An antibody Fv against ribosomal protein bL21

An acidic loop beside exposed beta strands poses a mixed chemical problem. A partner must accommodate carboxylates, backbone polar groups and small nonpolar patches, and any polar group it buries gives up favorable contact with water. The site considered here belongs to large ribosomal subunit protein bL21 from Corynebacterium aurimucosum. All structures and binding effects described are computed, not measured.

Target sequence: MYAIVKTGGKQYKVAEGDLVKVEKIEGEPGSSVALTPVLLVDGATVKSKAADLEKVSVSAEIVEQGKGPKIDILKYKNKTGYKRRLGHRQPVTTLKITGIK

Starting Fv: VH: EVKLQQSGAELVKPGASVKLSCTASGFTVTDYLMHWVKQRPGQGLEWIGRIYPEFDNIKYDPKFQGKATITVDMYSNIAYLRLTSLTSEDTAVYYCGRYNSENGLDLWGAGTTVTVSS VL: DIELTQSPSSVPVTLGESVSISCRSSTSLYQPGVPVSLYWFLQRPGQSPQLLIYYADNRASGVSDRFSGSGSGTDFTLRISRVEAGDFGVYYCLQTSYAPYTFGSGTKLEIK

The two are predicted to dock like this:
């Protein structure tokens, strides 16, 4: 069984026990989080409509607050052709999925 | 039968170190966050830090960084608090507590009294 | 650091009376998508703390319904109805919304 959840404008595939890095959610490690399901897949059963998902609950726990992978930002100046790499890391929250029901 | 058993009272000299134990019974310590709390005689409660043992995620109050070290032995199911360079300000009762998101900080040890005498 | 200020610092109470204890946070404890991590404890003389309320308004298992919590943001209240002999001691609030986690200054409930 798994769900697709939406948080911070992005979607994530989650199953109970998974560790998932998402867009930052405020909270300390150990805090509970309710995630909004947009799809539930349980064997042959698929729930995708809002009315069907109202009874679906996806729970998670914050494990860690940190920064995501370093990304390269490419810039050009005055068509000189040289490139400059900028290190940037987005704030992320690591979640442990505690239940889908 | 669910409990936290803390080690016995300690009488120690200034400058020494001490290691306090908190043994979990009836549950597995890796299923919880473990907290340590200080209470000086006649005073309020002061948070020292906590550990998330499954992920080895440790957080201290900055006032205790360098003073306190929190560890867990998952094999023996024991949480530890080590205090170093003891002074009279470290004379207190030290509590351990378990926490999770479903029940909060619902179980506490009886506390260990540390007395630092000059 | 978030300061939790409790009031009153002590309150004499007659058995059977009701009492309210305040905990005020220097900063809002609200966090979107996360329950308010504000807790209430009772510490009876010579004992370890006992959890009464978690997430501002949830009673811990085995805690009498005479205890109720309320509040949000910066202002939180613990209400104790029909005070009994076992209710005397010091009450503490705790926040775990932001590290370092901080306890309130304490409120002593004592016999009038």
């Amino acid at each position: 069984m798994y769900a697709i959840v939406k948080t911070g404008g992005k979607q994530y595939k989650v199953a109970e026990g998974d560790l998932v890095k998402v867009e930052k959610i405020e909270g300390e490690p150990g805090s509970s989080v309710a995630l909004t399901p947009v799809l539930l897949v349980d064997g042959a059963t698929v729930k995708s409509k809002a009315a069907d998902l109202e009874k679906v609950s996806v729970s998670a726990e914050i494990v860690e607050q940190g920064k995501g992978p370093k990304i390269d930002i490419l810039k050009y100046k005055n068509k000189t052709g040289y490139k400059r790499r900028l290190g940037h890391r987005q704030p992320v929250t690591t979640l442990k999925i505690t239940g889908i029901k | 039968e669910v409990k936290l058993q803390q080690s016995g009272a300690e009488l120690v000299k200034p400058g020494a170190s001490v290691k306090l134990s908190c043994t979990a019974s009836g549950f597995t310590v890796t299923d919880y966050l473990m907290h340590w709390v200080k209470q000086r005689p006649g005073q309020g409660l002061e948070w020292i830090g906590r550990i998330y043992p499954e992920f080895d995620n440790i957080k201290y109050d900055p006032k205790f960084q360098g003073k306190a070290t929190i560890t867990v032995d998952m094999y023996s199911n024991i949480a530890y608090l080590r205090l170093t360079s003891l002074t009279s300000e470290d004379t207190a009762v030290y509590y351990c507590g378990r926490y999770n998101s479903e029940n909060g900080l619902d179980l506490w040890g009886a506390g260990t009294t540390v007395t630092v005498s000059s | 650091d978030i300061e939790l200020t409790q009031s009153p610092s002590s309150v004499p109470v007659t058995l059977g009376e009701s009492v309210s204890i305040s905990c005020r946070s220097s900063t809002s404890l609200y966090q979107p998508g996360v329950p308010v991590s504000l807790y209430w404890f009772l510490q009876r003389p010579g004992q370890s703390p006992q959890l009464l309320i978690y997430y501002a308004d949830n009673r811990a298992s085995g805690v009498s319904d005479r205890f109720s919590g309320s509040g949000s943001g910066t202002d939180f209240t613990l209400r104790i109805s029909r005070v009994e002999a076992g209710d005397f001691g010091v009450y503490y609030c705790l926040q775990t919304s932001y590290a370092p986690y901080t306890f309130g200054s304490g409120t002593k409930l004592e016999i009038k």

Numbering runs sequentially along each chain and follows no antibody convention. The site comprises the target loop from I25 to P29 and neighboring strand residues, including L19, G30 to A34, and E61 to E64.

Round 1 makes the light-chain substitution G33L in CDR-L1, where glycine only grazes target S32, V33 and A34. Swapped into the starting design, it is predicted to boost binding, and it is kept. The leucine packs against target I25, probably burying nonpolar surface that glycine cannot reach. Light-chain Y98 also settles against target E26, to which it already hydrogen-bonds.

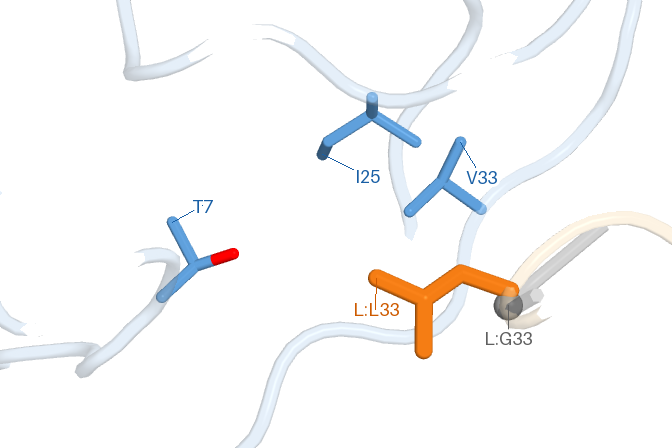
Light-chain G33L is shown near target T7, I25 and V33, with the old side chain gray, the new one orange and target residues blue. These views use one predicted model apiece and draw its polar contacts as dashes; only those that persist from model to model count as bonds in the text.

Round 2 tries heavy-chain L33R in CDR-H1, where leucine rests on target G30. The substitution greatly weakens predicted binding and is dropped. No reliable bound structure emerges, so the cause is uncertain, but a long, charged side chain may fit poorly against the target backbone.

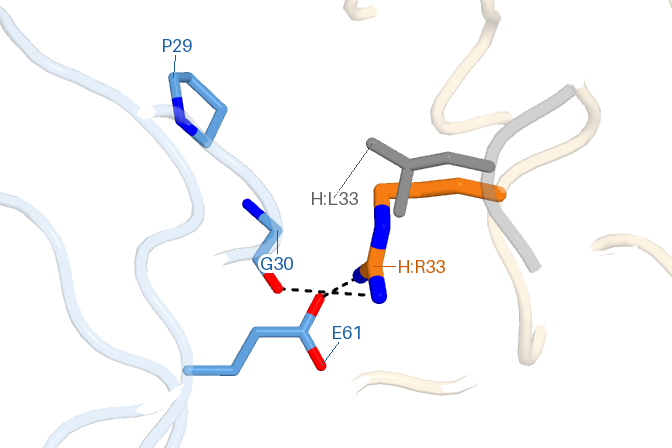
Heavy-chain L33R is shown with target P29, G30 and E61.

Round 3 combines heavy-chain S101A with light-chain Q31K. The serine touches target S32 and hydrogen-bonds to target E61, while the glutamine lies against target E26. This variant should bind less avidly than the best design so far, and it is set aside. Alanine touches both of serine's partners without the hydrogen bond. Lysine meets E26 but forms no salt bridge, and light-chain Y98 loses its hold on that glutamate. Either substitution could be responsible.

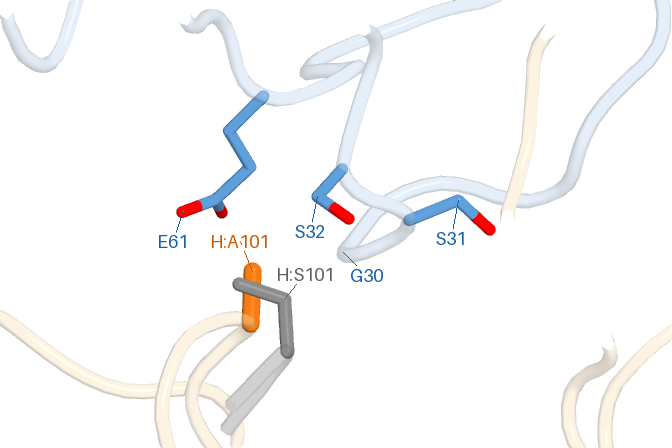
Heavy-chain S101A is shown with target G30, S31, S32 and E61.

Round 4 tests heavy-chain L33S, again replacing the leucine on target G30. The computed consequence is greatly weakened binding, so leucine stays. The complex cannot be modelled with confidence. Since a small polar residue and a large charged one both fare badly, the position probably needs nonpolar bulk.

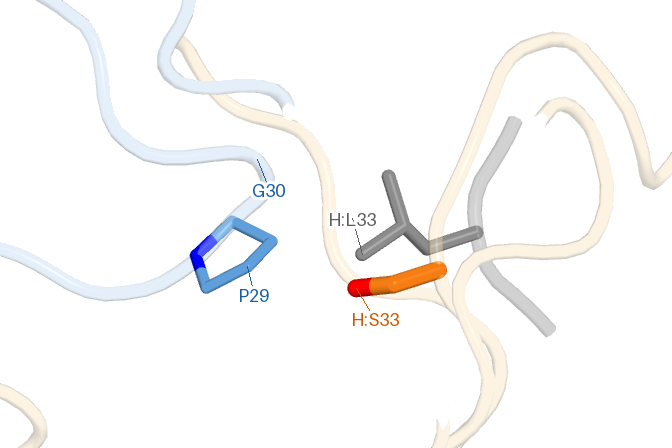
Heavy-chain L33S is shown with target P29 and G30.

Round 5 introduces heavy-chain Y99R in CDR-H3, where tyrosine covers target G30. Adding it should make little difference to binding, and it is not kept. Arginine only skims target P29, G30 and S31, and heavy-chain S101 loses its contacts. These losses may be offset by heavy-chain L33 reaching target P29 and heavy-chain R50 forming a salt bridge with target E28.

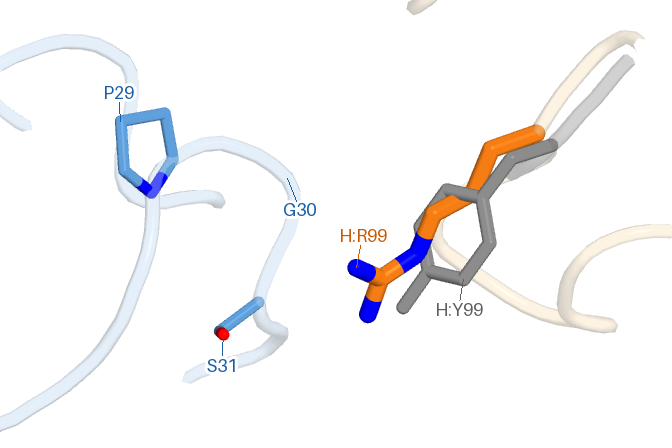
Heavy-chain Y99R is shown with target P29, G30 and S31.

Round 6 makes heavy-chain D31K/S101A. The aspartate has no lasting target contact, and the serine engages target S32 and E61. Placed in the best design so far, the pair boosts predicted binding and is carried forward. Alanine packs against E61 and has a backbone hydrogen bond with S32. Heavy-chain R50 pairs with target E28, and heavy-chain L33 shifts from target G30 to P29. The lysine makes no steady contact, though its charge may suit this acidic site from a distance. Neither substitution is tested alone, so the credit cannot be assigned.

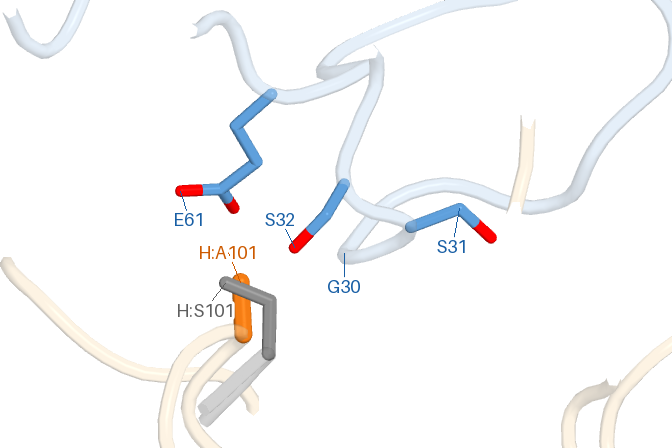
Heavy-chain S101A is shown beside target G30, S31, S32 and E61.

Round 7 applies light-chain P32T/L33V/P35G/Y98R. Beforehand, P32 brushes target E26, L33 meets target I25, P35 rests on target S32, and Y98 hydrogen-bonds to E26. The set weakens modelled binding and is discarded. Valine still reaches I25 and adds target V33, but threonine and glycine make no stable contact, and arginine only grazes target E28. Losing the tyrosine's bond is one plausible cost, and loosening CDR-L1 by removing prolines is another.

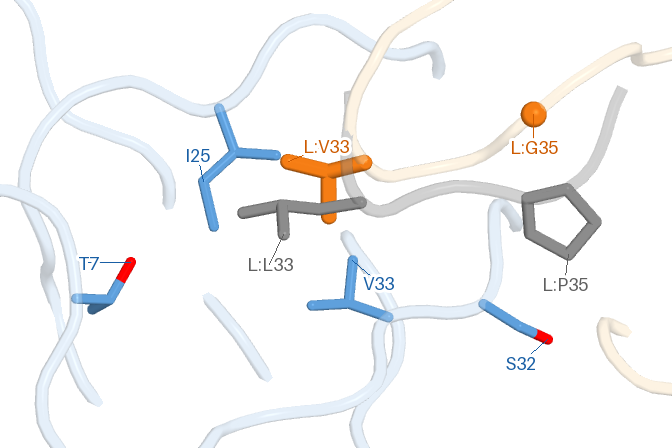
Light-chain L33V/P35G is shown with target T7, I25, S32 and V33.

Round 8 tests light-chain V36I, at a CDR-L1 position with no persistent target contact. The variant should bind about as avidly as the best design so far, and valine is retained. Isoleucine also stays clear of the target, so its extra carbon presumably has nothing to bury there.

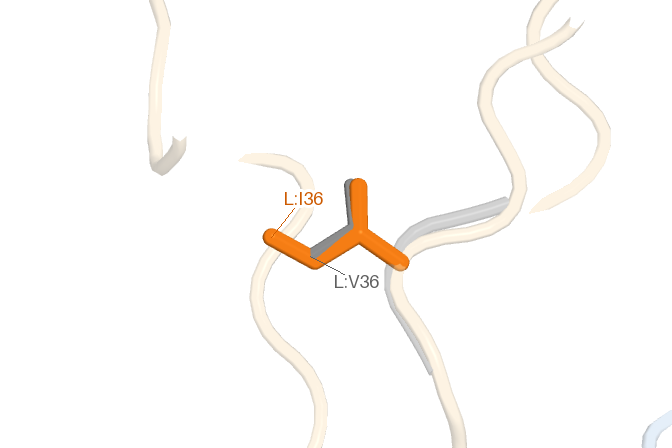
Light-chain V36I is shown, with no target residue close enough to draw.

Round 9 makes heavy-chain Y99F, removing the hydroxyl from the ring on target G30. The expected consequence is preserved binding, and the substitution is not adopted. Phenylalanine covers the same glycine, which suggests that the hydroxyl contributes little.

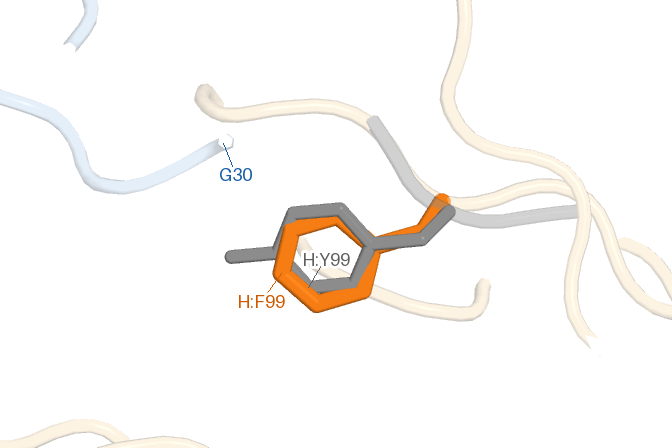
Heavy-chain Y99F is shown with target G30.

Round 10 tries light-chain L33W, replacing the leucine against target I25. Adding it should make binding weaker, so leucine remains. Tryptophan still touches I25, and the contacts alone do not explain the loss. Its broad, rigid ring may fit this small patch less well.

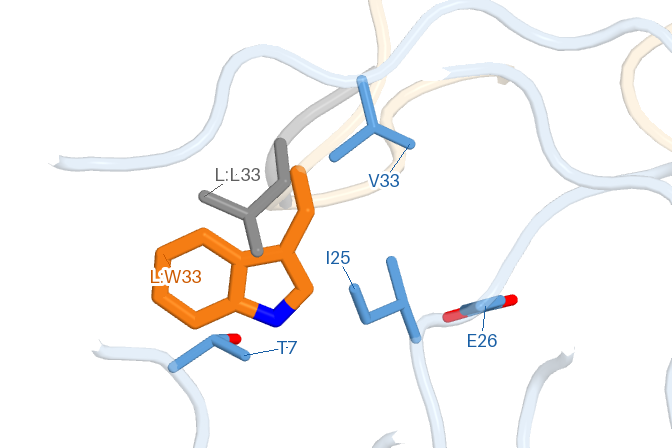
Light-chain L33W is shown with target T7, I25, E26 and V33.

Round 11 introduces light-chain S37Q, where serine lies at the edge of target S31. Swapped into the best design so far, it leaves predicted binding essentially unaltered and is not kept. Glutamine remains just as peripheral, and light-chain P35 slips off target S32 at little apparent cost.

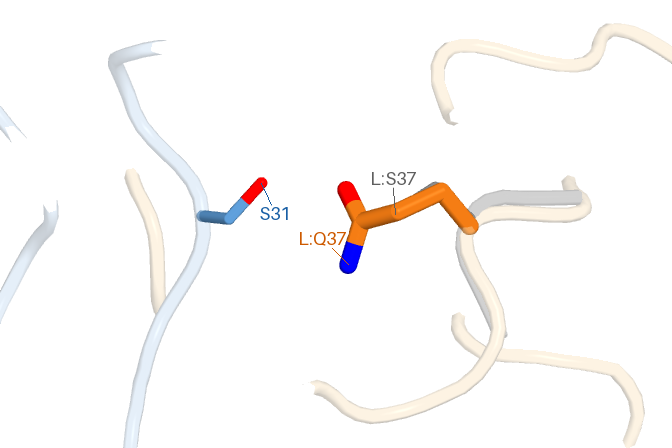
Light-chain S37Q is shown with target S31.

Round 12 joins heavy-chain F55L to light-chain P35I/S37M/A99P. The CDR-H2 phenylalanine spans target L19 and V63, the proline rests on target S32, and the serine and alanine graze target S31 and E28, respectively. The combination sharply weakens computed binding and is rejected. The new light-chain residues all pack against their target neighbors, and backbone hydrogen bonds appear. However, heavy-chain L55 trades target L19 for E64, heavy-chain Y52 loses target E61, and light-chain Q31 leaves target E26. The disturbed CDR-H2 contacts may outweigh the gains, although no single substitution can be blamed.

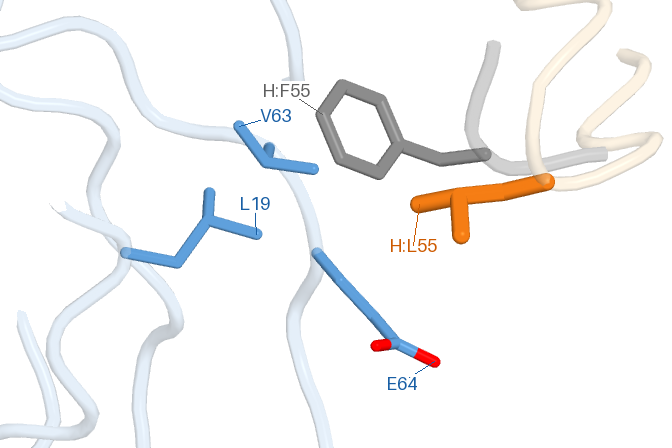
Heavy-chain F55L is shown with target L19, V63 and E64.

Round 13 combines heavy-chain L33I/A101S with light-chain Q31S/L33G. The outgoing heavy-chain residues contact target P29, S32 and E61, and the light-chain pair contacts target E26 and I25. This variant should bind far less avidly than the best design so far, and it is dropped. Heavy-chain S101 regains its hydrogen bond to E61, but the other new residues make only glancing contact. That bond seems unable to repay the packing lost along the target loop.

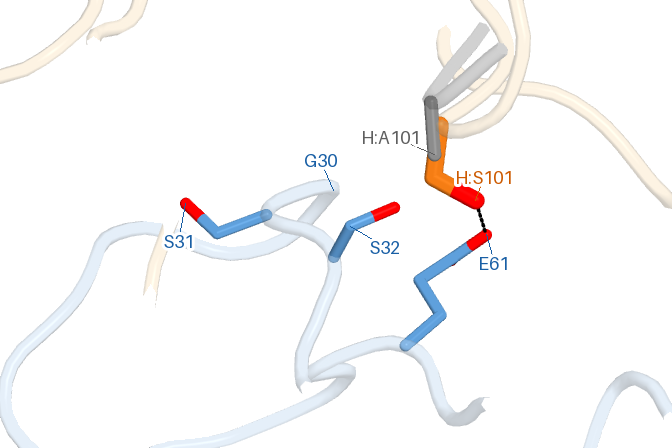
Heavy-chain A101S is shown with target G30, S31, S32 and E61.

Round 14 makes heavy-chain L33M/Y52F/N57S and light-chain Y98F. The leucine touches target P29, the asparagine lies loosely near target V63, and the tyrosines hydrogen-bond to target E61 and E26, respectively. The predicted consequence is weakened binding, and none is kept. Methionine covers target P29 and G30, serine makes no steady contact, and heavy-chain K59 replaces R50 opposite target E28. Heavy-chain F52 keeps its packing, while light-chain F98 leaves E26. Neither ring can donate a hydrogen bond to a carboxylate, which may account for part of the loss.

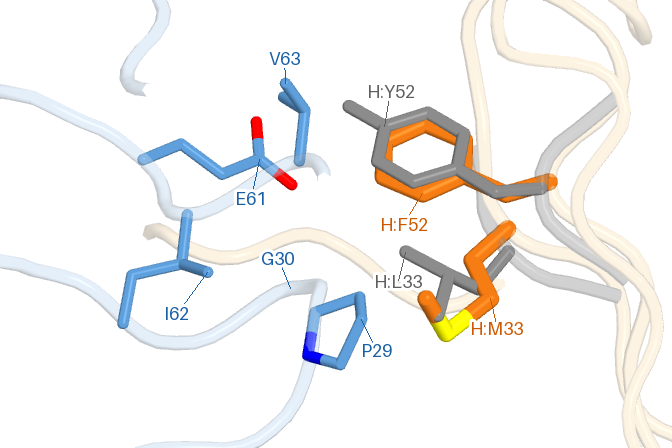
Heavy-chain L33M/Y52F is shown with target P29, G30, E61, I62 and V63.

Round 15 pairs heavy-chain N100S with light-chain Q31L. The asparagine has no steady target partner, and the glutamine lies against target E26. Adding the pair should leave binding much the same, and it is not carried forward. Serine stays out of contact and the new leucine packs against E26, although heavy-chain L33 loses target P29. Light-chain position 31 appears to supply packing more than polarity.

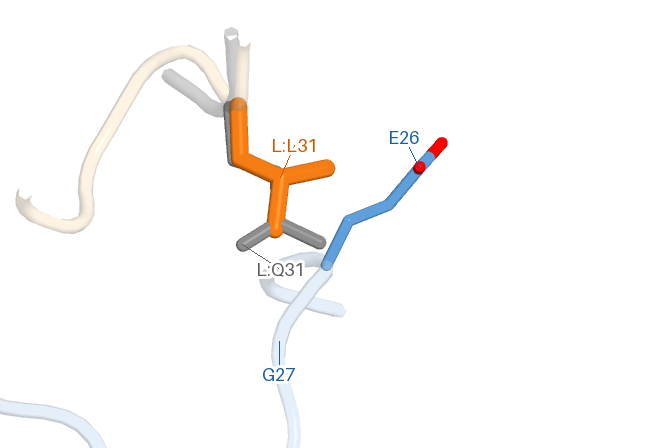
Light-chain Q31L is shown with target E26 and G27.

Round 16 combines heavy-chain Y99H with light-chain Y30E/S37Q/T96R. Heavy-chain Y99 covers target G30, light-chain Y30 has no lasting contact, and the serine and threonine brush target S31 and E28, respectively. Swapped into the best design so far, the set is predicted to boost binding and is kept. The arginine, in CDR-L3, hydrogen-bonds to target S31 and the backbone of target P29, while histidine maintains the packing against G30. Light-chain E30 and Q37 remain peripheral, and light-chain P35 leaves target S32. The arginine's new bonds are a plausible source of the gain, but its effect is not isolated.

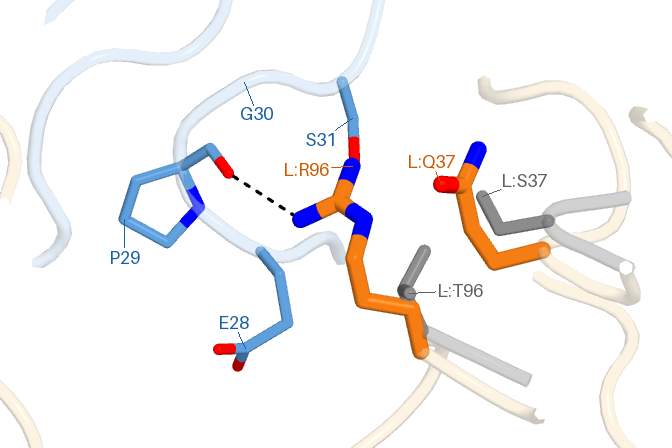
Light-chain S37Q/T96R is shown with target E28, P29, G30 and S31.

The best design overall carries heavy-chain D31K/Y99H/S101A and light-chain Y30E/G33L/S37Q/T96R. It is predicted to bind far better than the starting Fv, and its interface is modelled with confidence.

Final Fv: VH: EVKLQQSGAELVKPGASVKLSCTASGFTVTKYLMHWVKQRPGQGLEWIGRIYPEFDNIKYDPKFQGKATITVDMYSNIAYLRLTSLTSEDTAVYYCGRHNAENGLDLWGAGTTVTVSS VL: DIELTQSPSSVPVTLGESVSISCRSSTSLEQPLVPVQLYWFLQRPGQSPQLLIYYADNRASGVSDRFSGSGSGTDFTLRISRVEAGDFGVYYCLQRSYAPYTFGSGTKLEIK

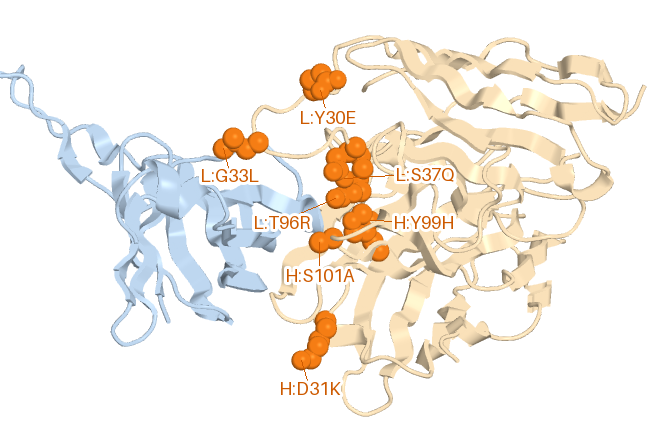
The whole final complex is shown with the target pale blue, the binder pale orange and side chains that differ from the start as orange spheres.

The predictions favor a binder that covers this target's small nonpolar patches with side chains of matching size. These are leucine at light-chain 33 against target I25, leucine at heavy-chain 33 near target P29 and G30, and probably phenylalanine at heavy-chain 55 across target L19 and V63. Around this packing, the favored designs place hydrogen-bond donors: heavy-chain Y52 at target E61, light-chain Y98 at target E26, heavy-chain R50 and light-chain Y101 at target E28, and light-chain R96 at target P29 and S31. Heavy-chain 99 and light-chain 36 and 37 tolerate some variation.

The predictions most clearly disfavor arginine or serine at heavy-chain 33 and glycine or tryptophan at light-chain 33. Evidence from combined substitutions also argues against removing the tyrosine hydroxyls that face target glutamates, or giving up CDR-H2 contacts for new ones elsewhere. Although the site is acidic, added positive charge does not reliably improve predicted binding, and it seems best placed where it spares the existing packing and hydrogen bonds.